# Mutating a nanobody against D-alanyl-D-alanine dipeptidase

The starting design is a 116-residue nanobody with no reliably predicted position on its target, the D-alanyl-D-alanine dipeptidase of a Gammaproteobacteria bacterium. All structures and outcomes here come from computation, not from measurement.

Starting design: QVQLVESGGGLVQPRGSLRLSCAASGFTFKDSTQSWYRQAPGKEREMVSTIMIDPSDINYSDSVKGRFTISRDNAKNTVYLHMNSLKPEDTAVYYCNAVTLYIDPWGQGTQVTVSS

Target: MKKTYTLVFIALLSQLAINCSPIESTVSTTLTSTFKELNDGISDDLEKFEITMRYFSKDNFIGRPIPGYYANKAFLTKEAADALLRAQRDFIELGYRLKIYDAYRPQTAVNYFAAWATDLMDSKNKLQYYPNIDKSQLFAEGYIAARSGHSRGSAVDLTLVEIESGREVDMGSPWDFFDPISWAENNQITDQQQANRKLLANIMVTHGFKPLKEEWWHFSFIAEPFPETYFDFPIN

Co-folded model of the target and the binder:
Amino acid sequence: MKKTYTLVFIALLSQLAINCSPIESTVSTTLTSTFKELNDGISDDLEKFEITMRYFSKDNFIGRPIPGYYANKAFLTKEAADALLRAQRDFIELGYRLKIYDAYRPQTAVNYFAAWATDLMDSKNKLQYYPNIDKSQLFAEGYIAARSGHSRGSAVDLTLVEIESGREVDMGSPWDFFDPISWAENNQITDQQQANRKLLANIMVTHGFKPLKEEWWHFSFIAEPFPETYFDFPIN
Amino acid sequence: QVQLVESGGGLVQPRGSLRLSCAASGFTFKDSTQSWYRQAPGKEREMVSTIMIDPSDINYSDSVKGRFTISRDNAKNTVYLHMNSLKPEDTAVYYCNAVTLYIDPWGQGTQVTVSS
């Protein structure tokens, strides 16, 4: 007795085989040789980054998953990823680990942010992320940009967690809080919060990252291998 | 106060060599990442080479790999760029840049011209 579901299964397999073109294989090989998934190849669980890609979830300034983010995975150019692991090892010696909020950002996502910024009726997460800035000013004041170092694979948004407790270190403002209180050298936050921002930044600078004055969480790798290329592969 | 001063530029024949120097003052040089950039007429400034706080940790752009060597001397607060096998396409103003926790100063630049 032959079952009809066998014919349906064969048709699905032929459809999948057609989608596995040589072009996809070539692109995948090139991206593997130029980009590195964070945590790939790390055997010591303590050295692994905590990955929380907020644009994969609704927990971001737009309030919904962002096009281009289809998995909770973080990528950087190989050189930037290797430098970040060296920074991680220094943080571990001090009792901390890095928590990653964003890394490689597809150009599709950057374009989505720019389009969102022009839709003034779409402001549901204003109270949480930009309560003190009119949405109409986010692009003009530089919080939203048409091009991003994240799309070159050379920027990362991150914080510290304490190894012992698993709690995030108190930085004085949340990630992606668009406000002068989030400026790396803001002096209206507590002395401890200022010291915590400096701890993060000191070790990142030691390993060839440059801080961003306006965002305590944002660091750019100085020796960018692709300084003029804005990538757009999906995070799967 | 904070200064980066490049020197050693000039006119050189193809396949020739030059050594650029960048003397730093007014900040803690040993705690900085040091880079050379260049800008040709009508083009954007591009990274040439970067040397980290650990001087064995070095990056080169693809266009200069195997021809240029960056080094640093923390005792003299100076970063060097040894340029060999020079080509007309290396003609540019060369700038040094430092990145510390608080500042990222630039030098005024030195002209390198490789005759065609």

Residues are numbered sequentially along each chain, not by an antibody scheme. Mutations are always in the binder, and each variant is made from and compared with the baseline, the best design so far.

## Methionine 52 to tyrosine

How does methionine 52 to tyrosine affect the favourability of binding?

Predicted favourability goes down. A flexible CDR2 side chain becomes a bulky aromatic one, but neither design settles on the target, so contacts cannot explain the loss.

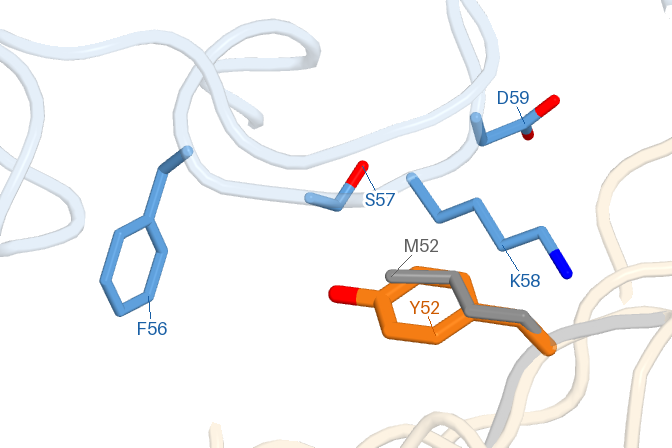
Methionine 52 to tyrosine (old side chain gray, new orange), with the old binder laid onto the new pose and target Phe56, Ser57, Lys58 and Asp59 in blue. Only one of the repeated predictions is pictured each time, with dashes for its possible hydrogen bonds; the description keeps to bonds found in a majority of the models.

## Methionine 52 to aspartate

What does methionine 52 to aspartate do to affinity?

Predicted affinity decreases. The position trades hydrophobic surface for a negative charge, and the binder's placement stays uncertain.

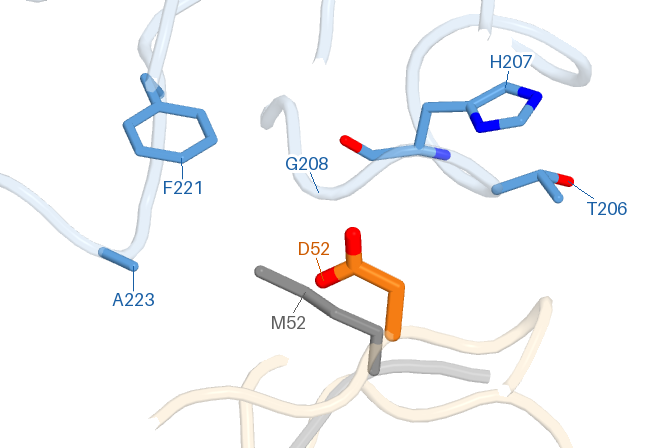
Methionine 52 to aspartate, with target Thr206, His207, Gly208, Phe221 and Ala223.

## Threonine 33 to phenylalanine

Threonine 33 to phenylalanine: keep, cut or indifferent?

Cut; modelled binding worsens. A large ring replaces a small polar group in CDR1, with no dependable structure to show why that hurts.

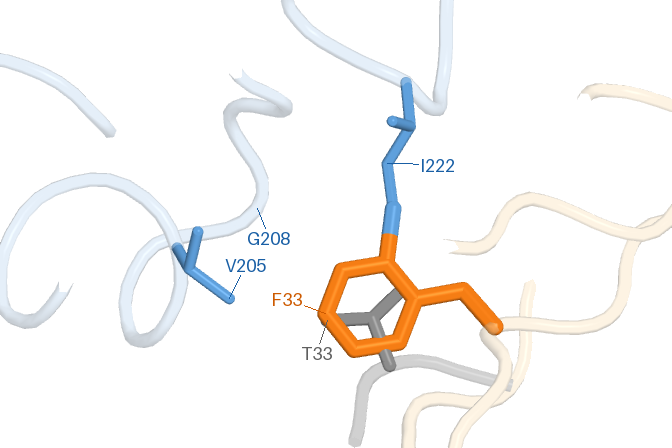
Threonine 33 to phenylalanine, with target Val205, Gly208 and Ile222.

## Leucine 101 and tyrosine 102 to phenylalanine

How does favourability respond when leucine 101 and tyrosine 102 both become phenylalanine?

It is predicted to fall. CDR3 gains a ring and loses a hydroxyl, but the binder remains unplaced and the two effects cannot be separated.

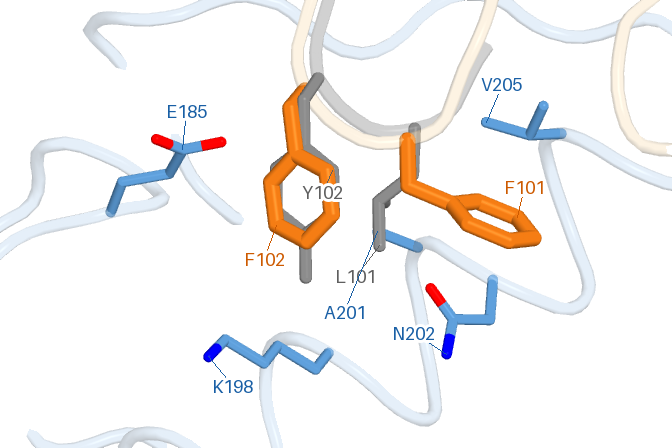
Leucine 101 and tyrosine 102 to phenylalanine, with target Glu185, Lys198, Ala201, Asn202 and Val205.

## Threonine 50 to valine, tyrosine 102 to glutamate

How do threonine 50 to valine and tyrosine 102 to glutamate affect affinity?

Computed affinity decreases. CDR2 loses a hydroxyl and CDR3 exchanges a ring for a charge, without any trustworthy contacts to interpret.

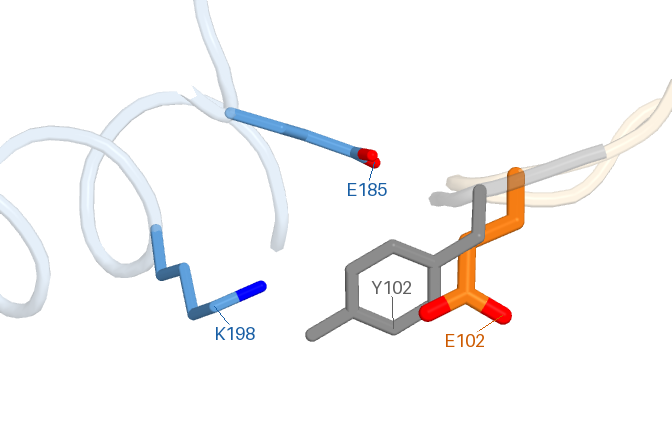
Tyrosine 102 to glutamate, with target Glu185 and Lys198.

## Threonine 50 to isoleucine

What is the call on threonine 50 to isoleucine?

Cut; predicted binding worsens. Extra hydrophobic bulk here yields no settled complex, and the starting design remains the baseline.

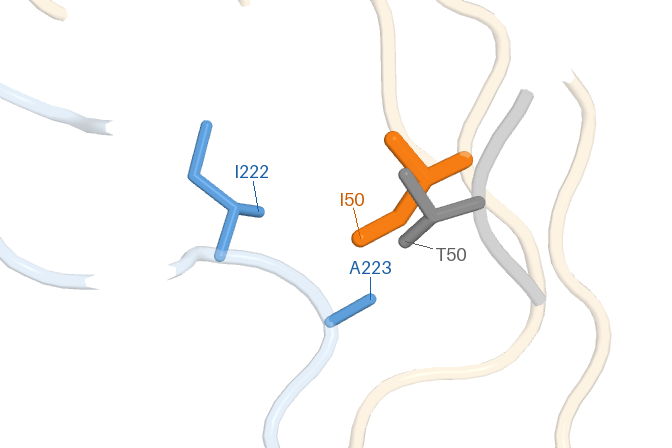
Threonine 50 to isoleucine, with target Ile222 and Ala223.

## Leucine 101 to isoleucine

How is favourability affected by leucine 101 to isoleucine?

It rises sharply in the prediction, and this variant becomes the baseline. The binder now has a defined position, with Ile101 in CDR3 resting against target Lys198, Ala201, Asn202 and Val205, along one face of a helix. Isoleucine is the same size as leucine but branches nearer the backbone, so the gain probably reflects shape.

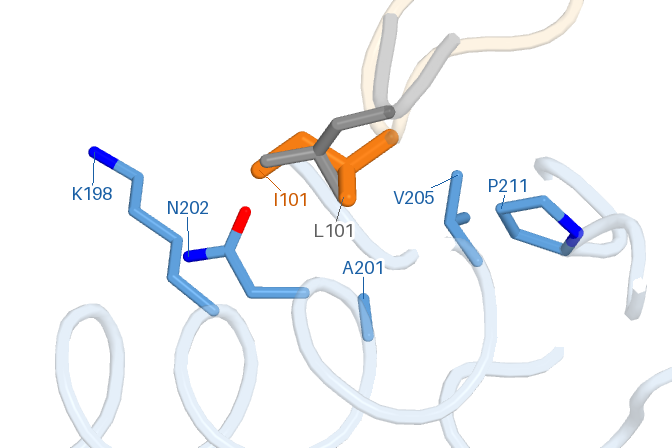
Leucine 101 to isoleucine, with target Lys198, Ala201, Asn202, Val205 and Pro211.

## Methionine 52 to tyrosine, alongside Ile101

What does methionine 52 to tyrosine do to affinity on this baseline?

Predicted affinity decreases greatly. Met52 lies against target Gly208 and Phe221, whereas tyrosine keeps only Gly208. Binder Asp57 also loses its salt bridge to target Arg86, while binder Glu44 meets the like-charged target Glu228. The rigid ring may shift the binder where methionine can bend to fit.

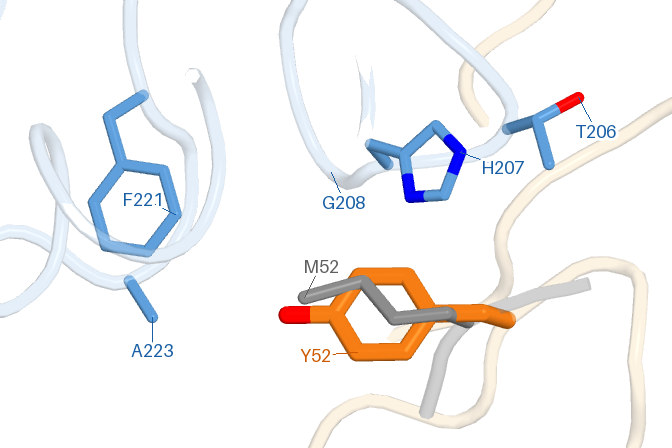
Methionine 52 to tyrosine, with target Thr206, His207, Gly208, Phe221 and Ala223.

## Isoleucine 101 to threonine

Isoleucine 101 to threonine: keep, cut or indifferent?

Cut; modelled binding is far worse. The fit against the target helix from Lys198 to Val205 gives way to an uncertain placement. Threonine branches like isoleucine but is smaller and polar, suggesting that this site needs hydrophobic bulk as well as shape.

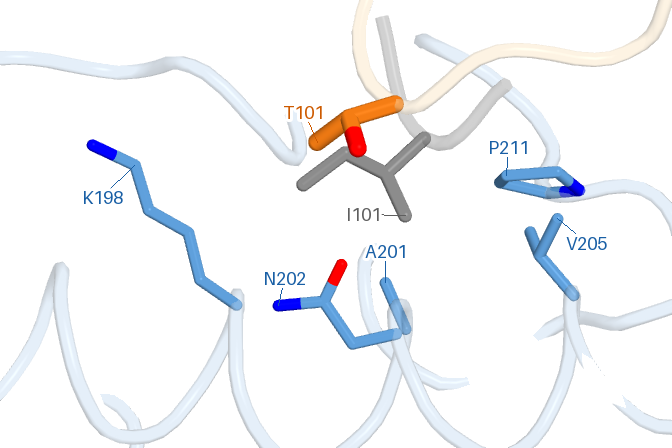
Isoleucine 101 to threonine, laid onto the earlier pose, with target Lys198, Ala201, Asn202 and Val205.

## Valine 99 to methionine

How does valine 99 to methionine change favourability?

Computed favourability goes down. In CDR3, methionine retains valine's contacts with target Lys210 and Ile222 and adds Val205, Gly208 and Phe209. Binder Tyr37 gains a hydrogen bond to the target's Ile222 backbone, and binder Met52 reaches target His207.

However, binder Ile101 loses target Val205, and binder Asp104 no longer rests against target Lys210. The longer side chain may crowd out contacts worth more than those it adds.

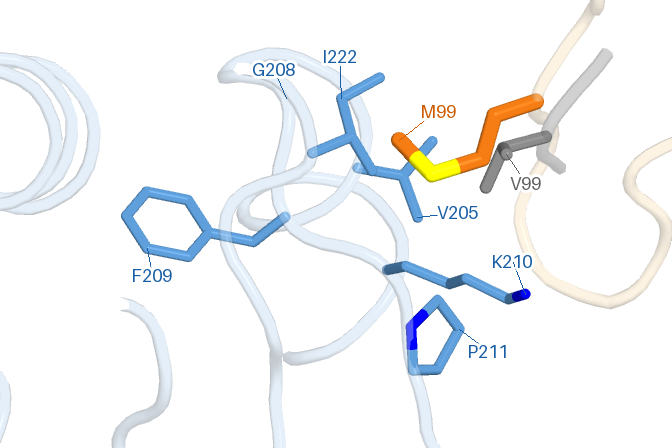
Valine 99 to methionine, with target Val205, Gly208, Phe209, Lys210 and Ile222.

## Methionine 52 to tyrosine, isoleucine 58 to threonine

What happens to affinity with methionine 52 to tyrosine plus isoleucine 58 to threonine?

Predicted affinity drops steeply, and the binder's position becomes unclear. Ile58 has no consistent target contact in the baseline, whereas Met52 touches target Gly208 and Phe221. Tyrosine is harmful alone, making it the likelier cause.

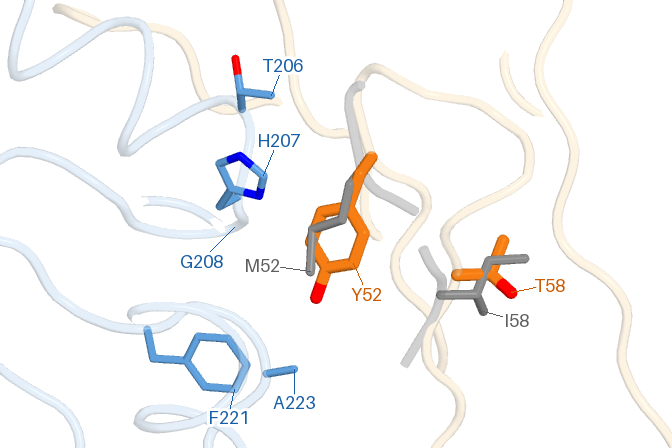
Methionine 52 to tyrosine and isoleucine 58 to threonine, with target His207, Gly208 and Phe221.

## Threonine 33 to alanine, methionine 52 to tyrosine

What is the call on threonine 33 to alanine with methionine 52 to tyrosine?

Cut; computed binding is much worse, and no clear pose remains. In the baseline, Thr33 hydrogen-bonds to the backbone of target Val205 and touches target Ile222. Alanine lacks the hydroxyl for such a bond, although Tyr52 could account for the loss by itself.

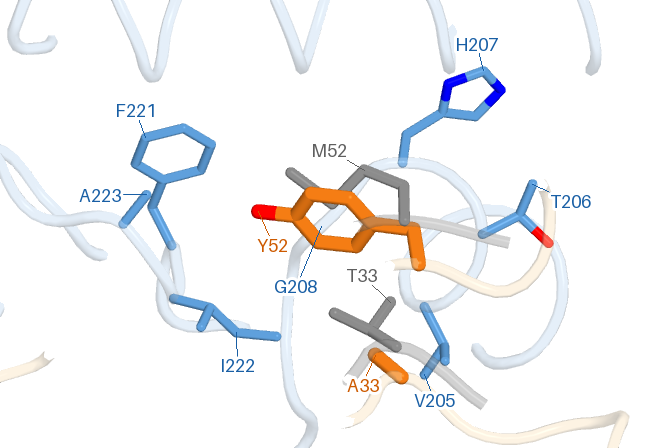
Threonine 33 to alanine and methionine 52 to tyrosine, with target Val205, Gly208, Phe221 and Ile222.

## Isoleucine 53 to valine, aspartate 57 to asparagine

How is favourability affected by isoleucine 53 to valine with aspartate 57 to asparagine?

Predicted favourability goes up greatly, and both CDR2 mutations join Ile101 in the baseline. The smaller Val53 keeps the contact with target Thr206. Neutral Asn57 lies against target Arg86 without the former salt bridge, and binder Met52 gains target His207. The loop may sit more snugly, but these modest contact changes do not fully explain the gain or assign it to either mutation.

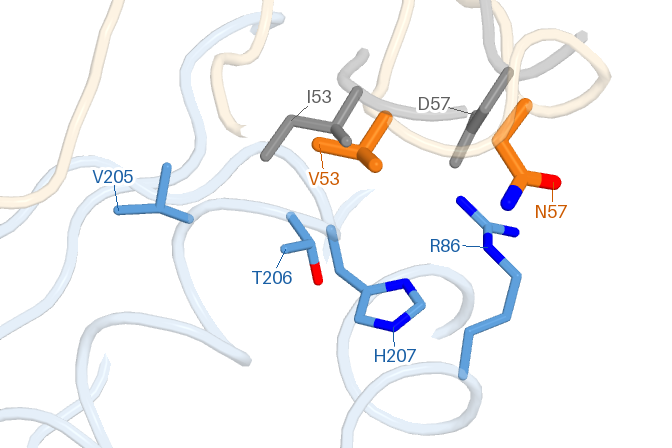
Isoleucine 53 to valine and aspartate 57 to asparagine, with target Arg86, Val205, Thr206 and His207.

## Valine 53 to proline, tyrosine 102 to aspartate

What do valine 53 to proline and tyrosine 102 to aspartate do to affinity?

Modelled affinity decreases sharply. Pro53 only grazes target Thr206. Tyr102 leans on target Glu185 and Lys198, but aspartate finds no lasting partner, and binder Ile101 loses Lys198 too. Proline may distort CDR2, while aspartate lacks the ring's reach and may be repelled by Glu185. Either could be responsible.

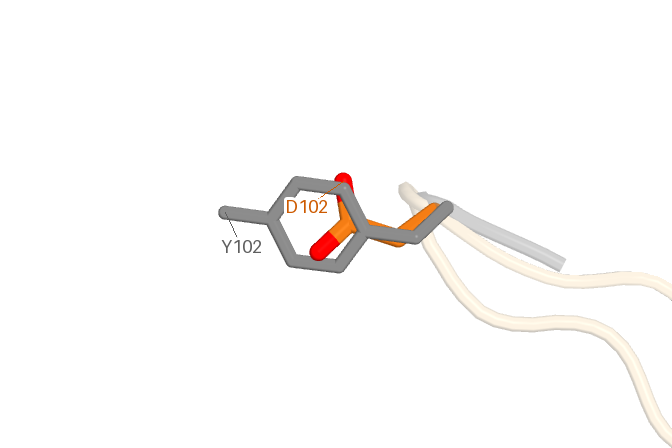
Tyrosine 102 to aspartate, with the old binder laid onto the new pose.

## Asparagine 57 to serine, tyrosine 102 to leucine

Asparagine 57 to serine with tyrosine 102 to leucine: keep, cut or indifferent?

Cut; predicted binding worsens greatly, and the binder cannot be reliably placed. Both side chains shorten, perhaps leaving position 57 short of target Arg86 and position 102 short of target Glu185 and Lys198. Their separate costs are unknown.

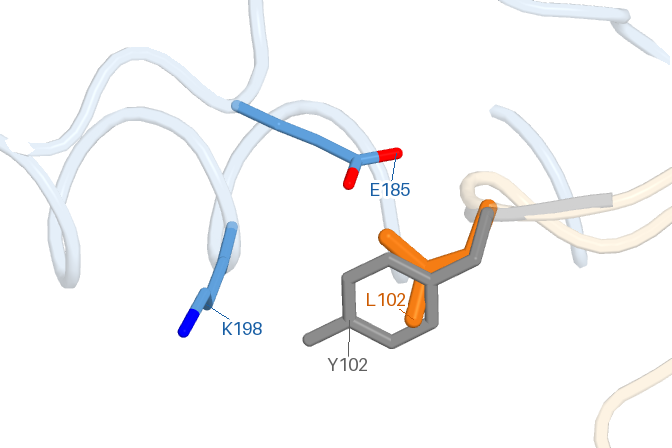
Tyrosine 102 to leucine, laid onto the earlier pose, with target Glu185 and Lys198.

## Asparagine 57 to aspartate, isoleucine 101 to leucine

How does favourability respond to asparagine 57 to aspartate with isoleucine 101 to leucine?

It is predicted to go down. Asp57 restores the salt bridge to target Arg86, but Leu101 touches only target Ala201 and Asn202, losing Lys198 and Val205. Poorer coverage of the helix is a plausible cause, though aspartate may contribute. This variant differs from the start only by Val53 yet has a defined pose, suggesting that valine helps seat the binder.

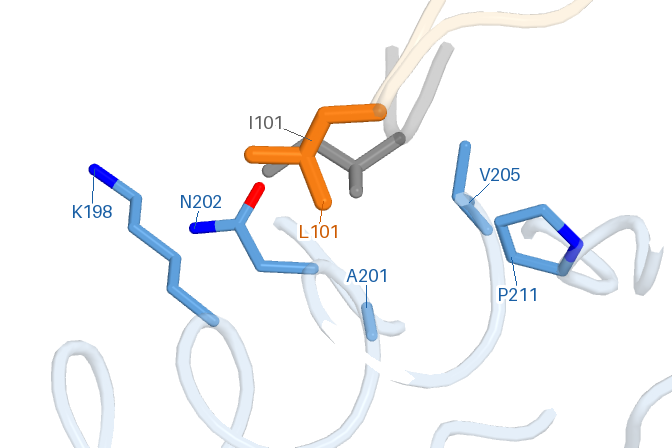
Isoleucine 101 to leucine, with target Lys198, Ala201, Asn202, Val205 and Pro211.

## What this target wants from a binder

The best design carries isoleucine 53 to valine, aspartate 57 to asparagine and leucine 101 to isoleucine. Its interface is confidently modelled, and its predicted binding is far better than the start's.

Final design: QVQLVESGGGLVQPRGSLRLSCAASGFTFKDSTQSWYRQAPGKEREMVSTIMVDPSNINYSDSVKGRFTISRDNAKNTVYLHMNSLKPEDTAVYYCNAVTIYIDPWGQGTQVTVSS

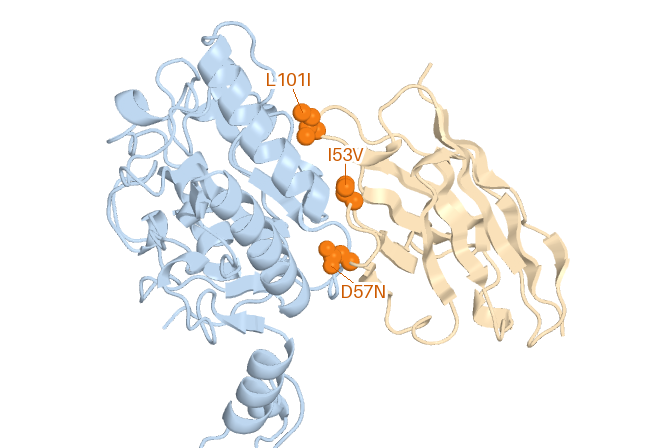
The final complex, with the target pale blue, the binder pale orange and side chains that differ from the start as orange spheres.

The predictions favor a hydrophobic side chain branched near the backbone at binder position 101, where isoleucine covers the target helix from Lys198 to Val205. In CDR2 they favor flexible Met52 against target His207, Gly208 and Phe221, and the pairing of compact Val53 on target Thr206 with neutral Asn57 on target Arg86.

They also favor retaining small Val99 against target Lys210 and Ile222. Binder Thr33 supplies a hydrogen bond to the target backbone and aromatic Tyr102 spans target Glu185 and Lys198, though neither is tested alone in a settled complex. Binder Asp104 forms a salt bridge with target Lys210, and binder Met47 and Asn59 touch target Ala223, all untested by mutation.

The predictions argue against tyrosine or aspartate at 52, threonine or leucine at 101, and methionine at 99. Extra contacts or a salt bridge do not guarantee better predicted binding, particularly when the fit against the helix suffers.